# Reading a nanobody interface on a PemK family protein

The starting design is a nanobody that sits against a helix of a bacterial PemK family transcriptional regulator. Every structure and binding effect described here is computed, with nothing measured at the bench. Residues are numbered sequentially along each chain, not by an antibody scheme.

Target: MAGLICRGEIRWYKFSKPDKKRPVLVLTRATHIEYLKTVTVAPITSAIREVPSQVHLSIEDGLQNDCVVNLDHLRTVEKSHLGSLIATLSNDRLVEIKIAILYALGF

Starting nanobody: QVQLQESGGGLVQAGGSLRLSCATSTHLDDEWILAWFRQAPGKEREFVAVLLLEGGSTDYANSVKNRFTISRDNAKNTVYLQMNSLKPEDTAVYYCAAKLLNTASVRASAFDNWGQGTQVTVSS

Folding the sequences together gives this model.
């Protein structure tokens, strides 16, 4: 059961290729998200680089280890396939996410 | 090295408005991010507003959203912070800051160019 999903939530997601489970950050707007079948997410990975399209996360954000949200790898996923909640980012962290998205997409 | 100079601070009654200015010593191009921070006595410096020069996008801390507006006048090498509906909680030294867009961080530690600050005092 995919309870209420909100932007800024970090949840588990199992990717089919490669066949592995990793955290993802939910990016889709809050407006009408409950009626959508799919949402846009960004994967979280331990492959850290110092680039504007990555936002660094740590245990202070509720993660086990240092990692990054990779805004160069936006994905559309089925909402029902999102797993349990790991953490929720604060608004100030979402400011950084917006900057990284704009850089990654070139807007 | 960019030099930054804030001005426009002062004493204002709650509910009032004030506009801060930040003059930059040189023209800053689209590679730069400009921001305002503030520091109240006994507190850490906190993020207030950011302006990405590429594309002109802005964003704000929740505590000032819909009351403060960051903007820029390229012709005058000046960044502004328009502060409306001021509250006593907005009392702080306000700092202008700048960095190159090499990370998306808006933490104070990510900024390497700072002004000297201007005092804003909001009386009830």

From CDR2, Val50 and Leu52 rest on target Ile99, while Asp59 lies against target Val95 and forms a salt bridge with Lys98. From CDR3, Leu101 meets target Pro52, Ala104 covers Ile99 and Ala100, and Val106 touches Val95 and Glu96. Framework residues add contacts with the target's Asn91 and Val95.

## 1. Position 103

Tryptophan in place of the binder's Thr103 is strongly disfavored by the calculation. The threonine only grazes target Glu50 and Pro52, whereas the indole lies against Glu50 and His56. The added contact doesn't explain the loss, though a bulky ring may fit poorly beside these polar residues. The starting design remains the current lead.

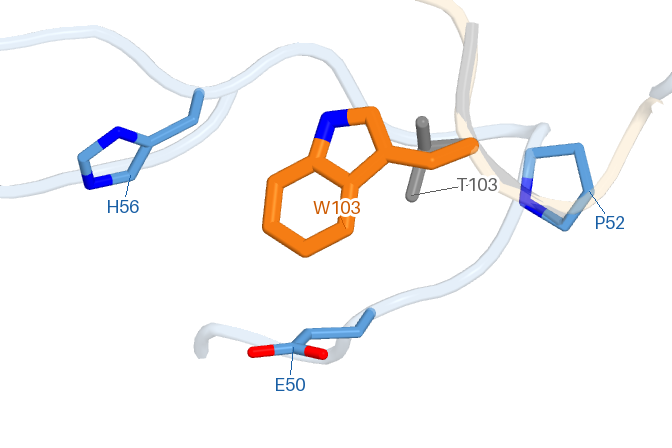
Tryptophan (orange) in place of Thr103 (gray), with target Glu50, Pro52 and His56 in blue. Each close-up shows one of several predicted models, with close polar atoms joined by dashes; the text goes by what most predictions agree on, which may be fewer bonds.

## 2. Position 59

With tryptophan in place of the binder's Asp59, the design is heavily disfavored. The aspartate pairs with target Lys98 and touches Val95, but the variant has no reliable pose. Trading a small anion for a large neutral ring plausibly costs both the charge pairing and the fit.

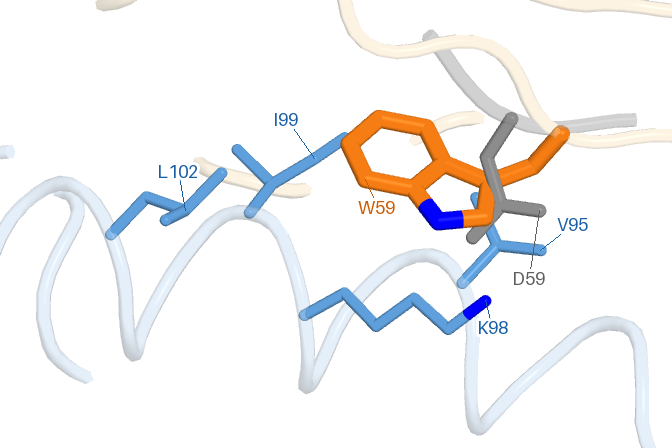
Tryptophan in place of Asp59, near target Val95, Lys98, Ile99 and Leu102.

## 3. Position 54

The calculation favors glycine in place of Glu54 in CDR2. The glutamate has no lasting contact with the target, and glycine merely brushes target Phe107, so the contacts say little about why. Shedding a charge or freeing the loop's backbone might help. This variant becomes the current lead.

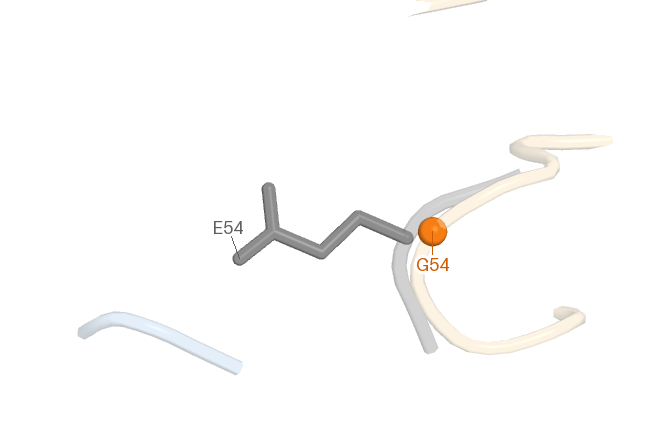
Glycine in place of Glu54, with no target residue close enough to draw.

## 4. Position 52

Serine in place of the binder's Leu52 is disfavored. Leucine rests on target Ile99, and the small, polar serine loses that contact. The binder's Ile33 and Val50 now meet Ile99, apparently without making up for it. A hydrogen bond that the current lead makes from its Ser105 to target Glu96 also goes.

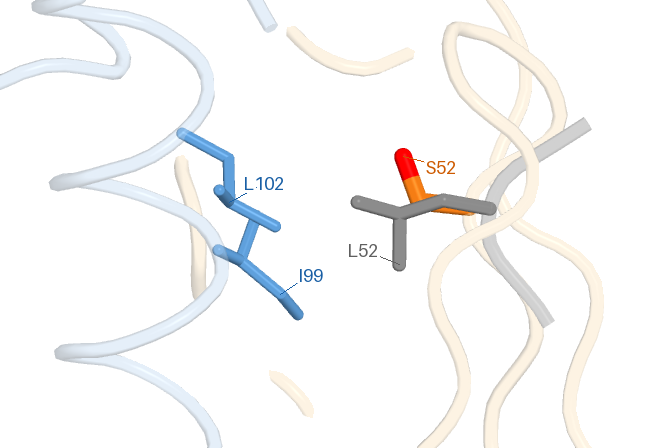
Serine in place of Leu52, beside target Ile99 and Leu102.

## 5. Position 107

Histidine in place of the binder's Arg107 leaves the calculation essentially unmoved. In the current lead, arginine forms a salt bridge with target Glu60 but sits near the like charge of Arg93. Histidine has neither interaction and just skims Glu96, so an attraction and a repulsion may be leaving together. Arginine stays.

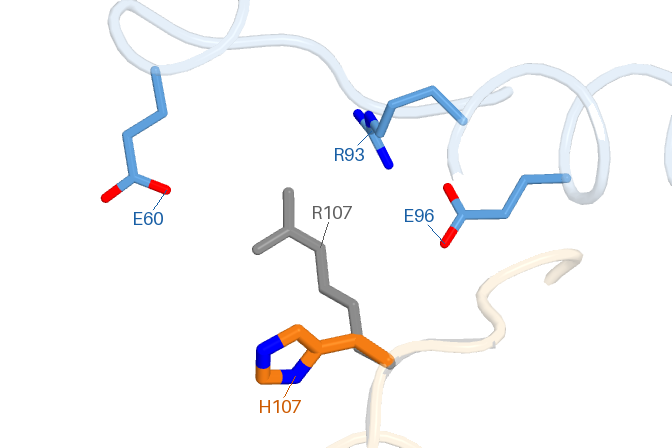
Histidine in place of Arg107, with target Glu60, Arg93 and Glu96.

## 6. Position 104

Valine in place of Ala104 in CDR3 is sharply disfavored by the calculation. It keeps alanine's contacts with target Ile99 and Ala100 and adds Pro52 and Glu96, while the binder's Ser105 loses its hydrogen bond. A side chain that branches so near the backbone may crowd this spot and nudge the loop.

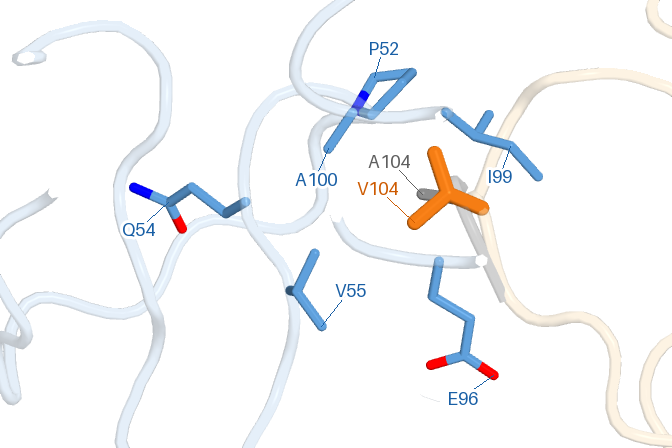
Valine in place of Ala104, among target Pro52, Gln54, Val55, Glu96, Ile99 and Ala100.

## 7. Position 104

The calculation strongly disfavors leucine in place of the binder's Ala104. Where alanine nestles against target Ile99 and Ala100, leucine leaves the complex without a dependable pose. Together with valine, this suggests little room for a projecting side chain, even a hydrophobic one.

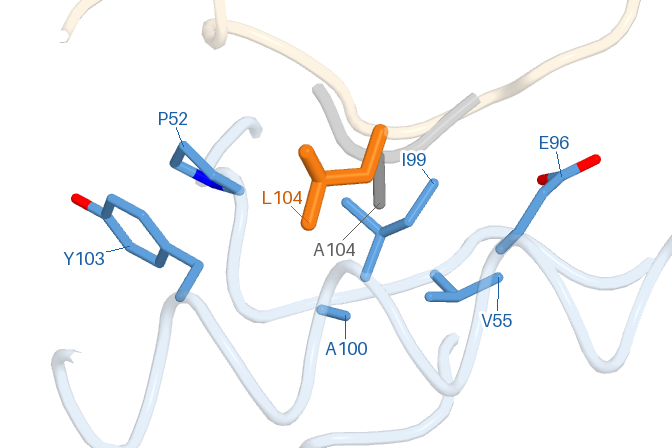
Leucine in place of Ala104, near target Pro52, Val55, Glu96, Ile99, Ala100 and Tyr103.

## 8. Position 59

Glutamate in place of the binder's Asp59 is disfavored by a wide margin. It preserves both the salt bridge to target Lys98 and the contact with Val95. Across the interface, however, the binder's Ser105 lets go of target Glu96, and its Arg107 of target Glu60. Charge alone seems insufficient: one extra methylene may shift how the whole nanobody sits.

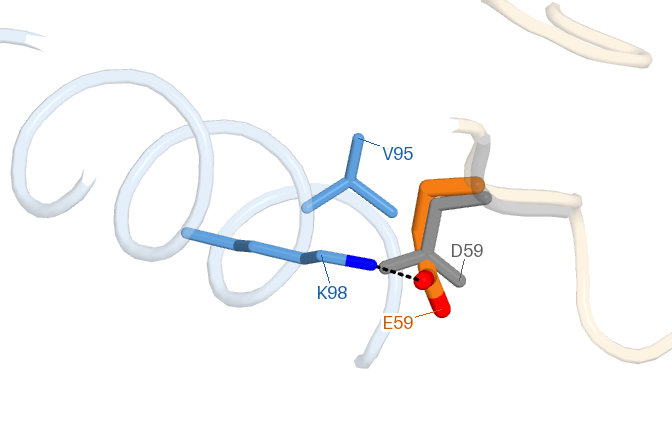
Glutamate in place of Asp59, with target Val95 and Lys98.

## 9. Position 106

Lysine in place of Val106 in CDR3 comes out heavily disfavored. Valine lies against target Val95 and Glu96, with a backbone hydrogen bond to the latter. No trustworthy pose emerges for lysine. Despite the acid nearby, a long, charged chain probably suits this close nonpolar contact poorly.

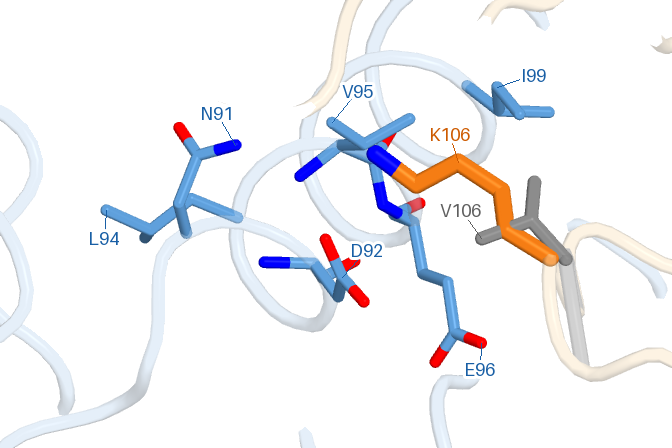
Lysine in place of Val106, laid onto the earlier design's pose near target Asp92, Val95, Glu96 and Ile99.

## 10. Positions 59, 105 and 106

This trial gives the binder valine in place of Asp59, arginine in place of Ser105 and leucine in place of Val106, and the calculation strongly disfavors the set. Val59 touches target Val95, Lys98 and Ile99 but cannot form a salt bridge. Arg105 exchanges serine's hydrogen bond to Glu96 for a position near the like-charged target Arg93. Leu106 keeps valine's contacts and adds Ile99.

Backbone hydrogen bonds from the binder's Thr58 to target Lys98 and from its Tyr60 to Asn91 also disappear. The charge changes look unhelpful, but no single swap can be blamed.

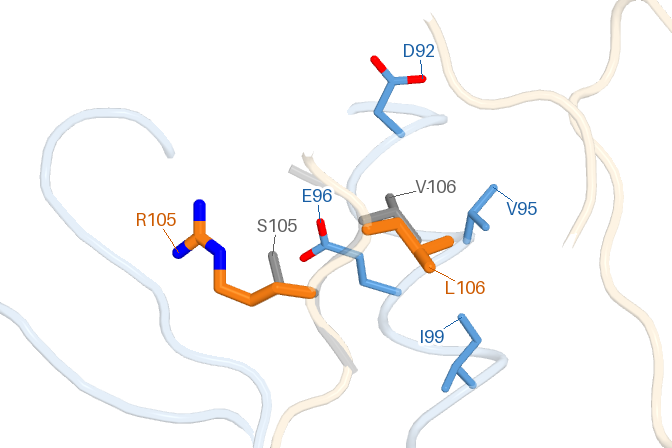
Leucine in place of Val106 and arginine in place of Ser105, with target Asp92, Val95, Glu96 and Ile99.

## 11. Position 104

Proline in place of the binder's Ala104 is neither favored nor disfavored. It retains target Ile99 and Ala100 and extends to Pro52, Gln54 and Val55. Its ring folds back onto the backbone, which may let it fit where valine and leucine struggle. The current lead keeps alanine.

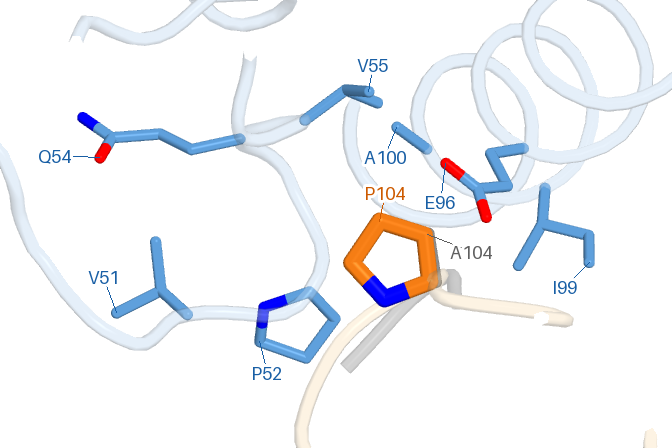
Proline in place of Ala104, among target Pro52, Gln54, Val55, Ile99 and Ala100.

## 12. Position 101

The calculation disfavors valine in place of Leu101 in CDR3. Leucine sits against target Pro52, which the shorter valine hardly reaches, and the binder's Ser105 loses its bond to Glu96. This position seems to need some length.

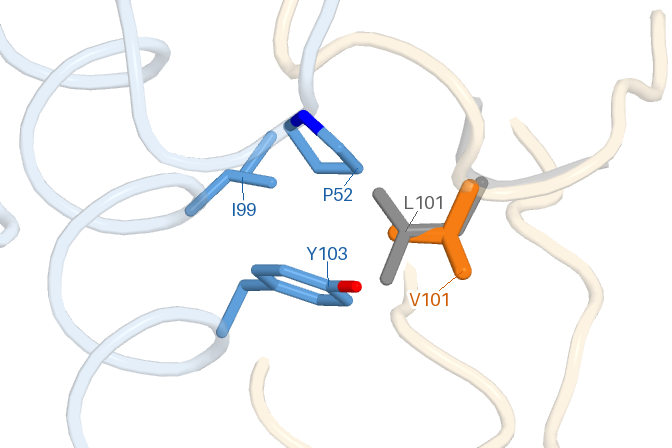
Valine in place of Leu101, with target Pro52, Ile99 and Tyr103.

## 13. Position 106

Isoleucine in place of the binder's Val106 is favored by the calculation. It holds on to target Val95 and Glu96, backbone hydrogen bond included, and also reaches Asp92. The added carbon probably fills space along the helix while preserving valine's branched shape. Ser105 loses its hydrogen bond here too, so that loss alone is unlikely to explain the earlier setbacks. This design is now the current lead.

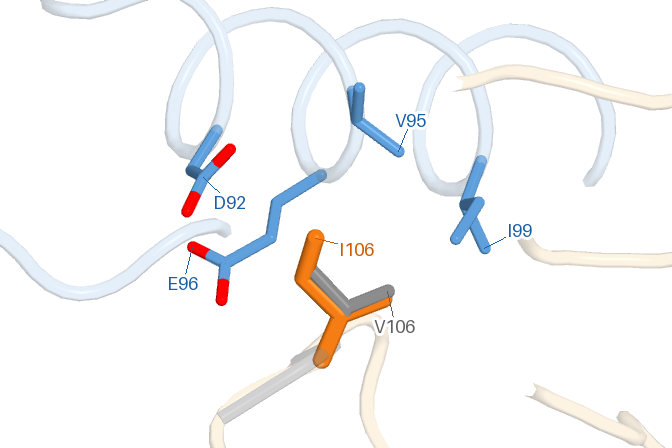
Isoleucine in place of Val106, against target Asp92, Val95, Glu96 and Ile99.

## 14. Position 59

Tyrosine in place of the binder's Asp59 is strongly disfavored. The ring spreads over target Val95, Lys98 and Ile99, but the salt bridge is gone. So are hydrogen bonds from the binder's Thr58 to Lys98 and its Lys65 to Asn91, and Lys65 ends up near the positive Lys98. Extra surface appears to be a poor substitute for a short, well-placed acid.

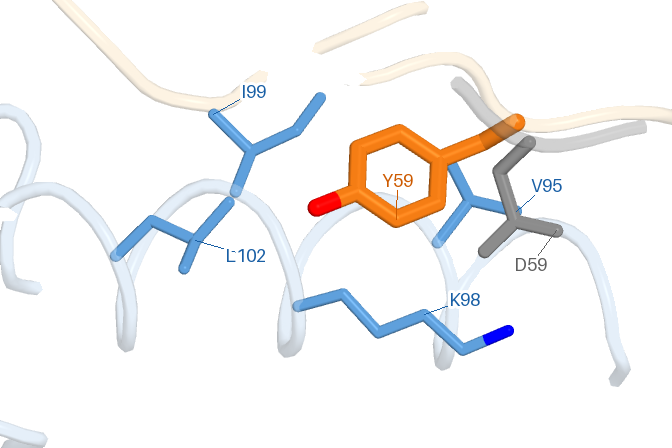
Tyrosine in place of Asp59, near target Val95, Lys98, Ile99 and Leu102.

## 15. Positions 34, 57 and 104

The binder takes methionine in place of Leu34, phenylalanine in place of Ser57 and proline in place of Ala104, a combination the calculation favors. Position 34 makes no steady target contact either way. Ser57 only grazes target Leu102, whereas Phe57 lies across Lys98, Ile99 and Leu102. Pro104 widens alanine's footprint to include Pro52, Gln54, Val55 and Glu96.

Elsewhere, the binder's Thr103 settles on target Glu50 and its Arg107 bonds to the backbone of His56, although Thr58 loses its hydrogen bond and Lys65 approaches Lys98. Proline alone made no difference in an earlier lead, so the aromatic ring is a tempting explanation, but nothing isolates it. All three swaps enter the current lead.

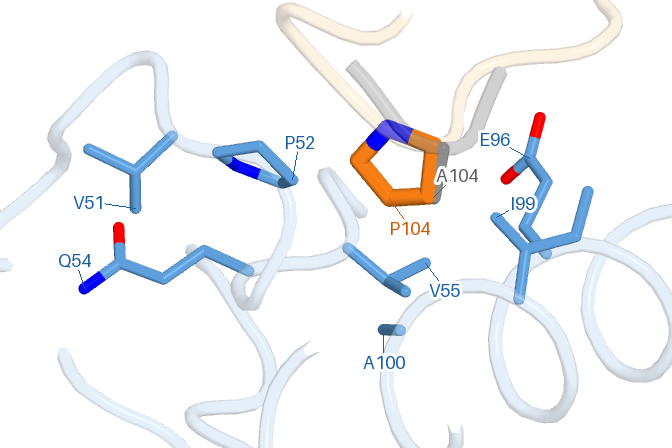
Proline in place of Ala104, with target Pro52, Gln54, Val55, Glu96, Ile99 and Ala100.

## 16. Position 101

With phenylalanine in place of the binder's Leu101, the calculation shows no real preference. The ring keeps target Pro52 and adds Ile99 and Tyr103. The site seems to tolerate extra bulk without rewarding it, and leucine stays.

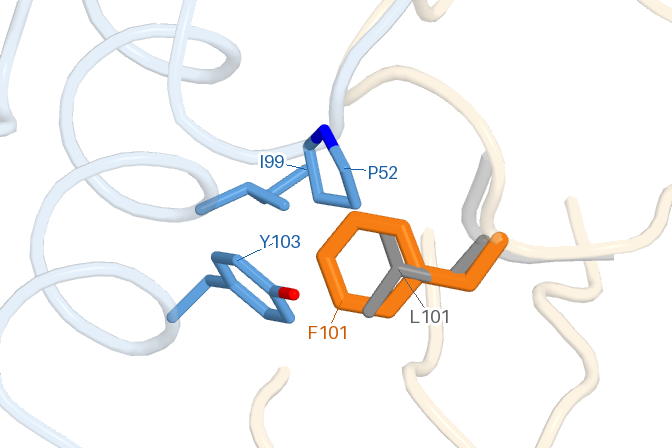
Phenylalanine in place of Leu101, beside target Pro52, Ile99 and Tyr103.

## What this target wants

The best design comes from trial 15 and carries Met34, Gly54, Phe57, Pro104 and Ile106. The calculation favors it greatly over the start and models its interface with confidence.

Final nanobody: QVQLQESGGGLVQAGGSLRLSCATSTHLDDEWIMAWFRQAPGKEREFVAVLLLGGGFTDYANSVKNRFTISRDNAKNTVYLQMNSLKPEDTAVYYCAAKLLNTPSIRASAFDNWGQGTQVTVSS

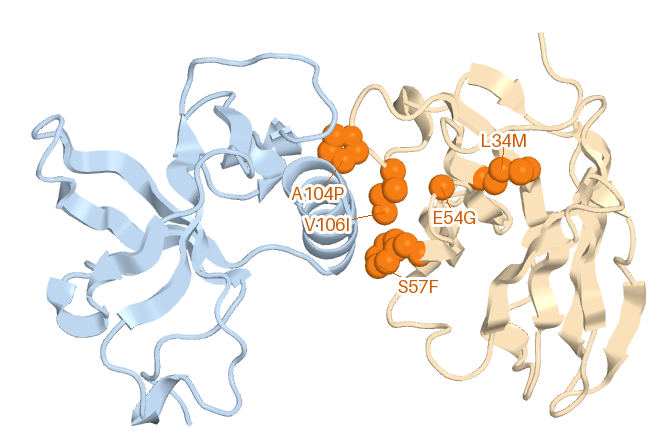
The final complex, with the target pale blue, the binder pale orange and side chains that differ from the start as orange spheres.

The predictions favor nonpolar cover along the target helix around Val95 and Ile99. On the binder, that means leucine at 52, isoleucine at 106 and a side chain with leucine's reach at 101 to meet target Pro52. Position 104 suits compact alanine or proline, and 59 calls specifically for aspartate opposite target Lys98. Glycine is preferred to glutamate at 54, while phenylalanine at 57 is supported only as part of a combination.

They argue against replacing Asp59, even with glutamate, and against serine at 52, valine at 101, tryptophan at 103, valine or leucine at 104, and lysine at 106. On this surface, more contact does not reliably improve predicted binding: shape and placement appear to matter more.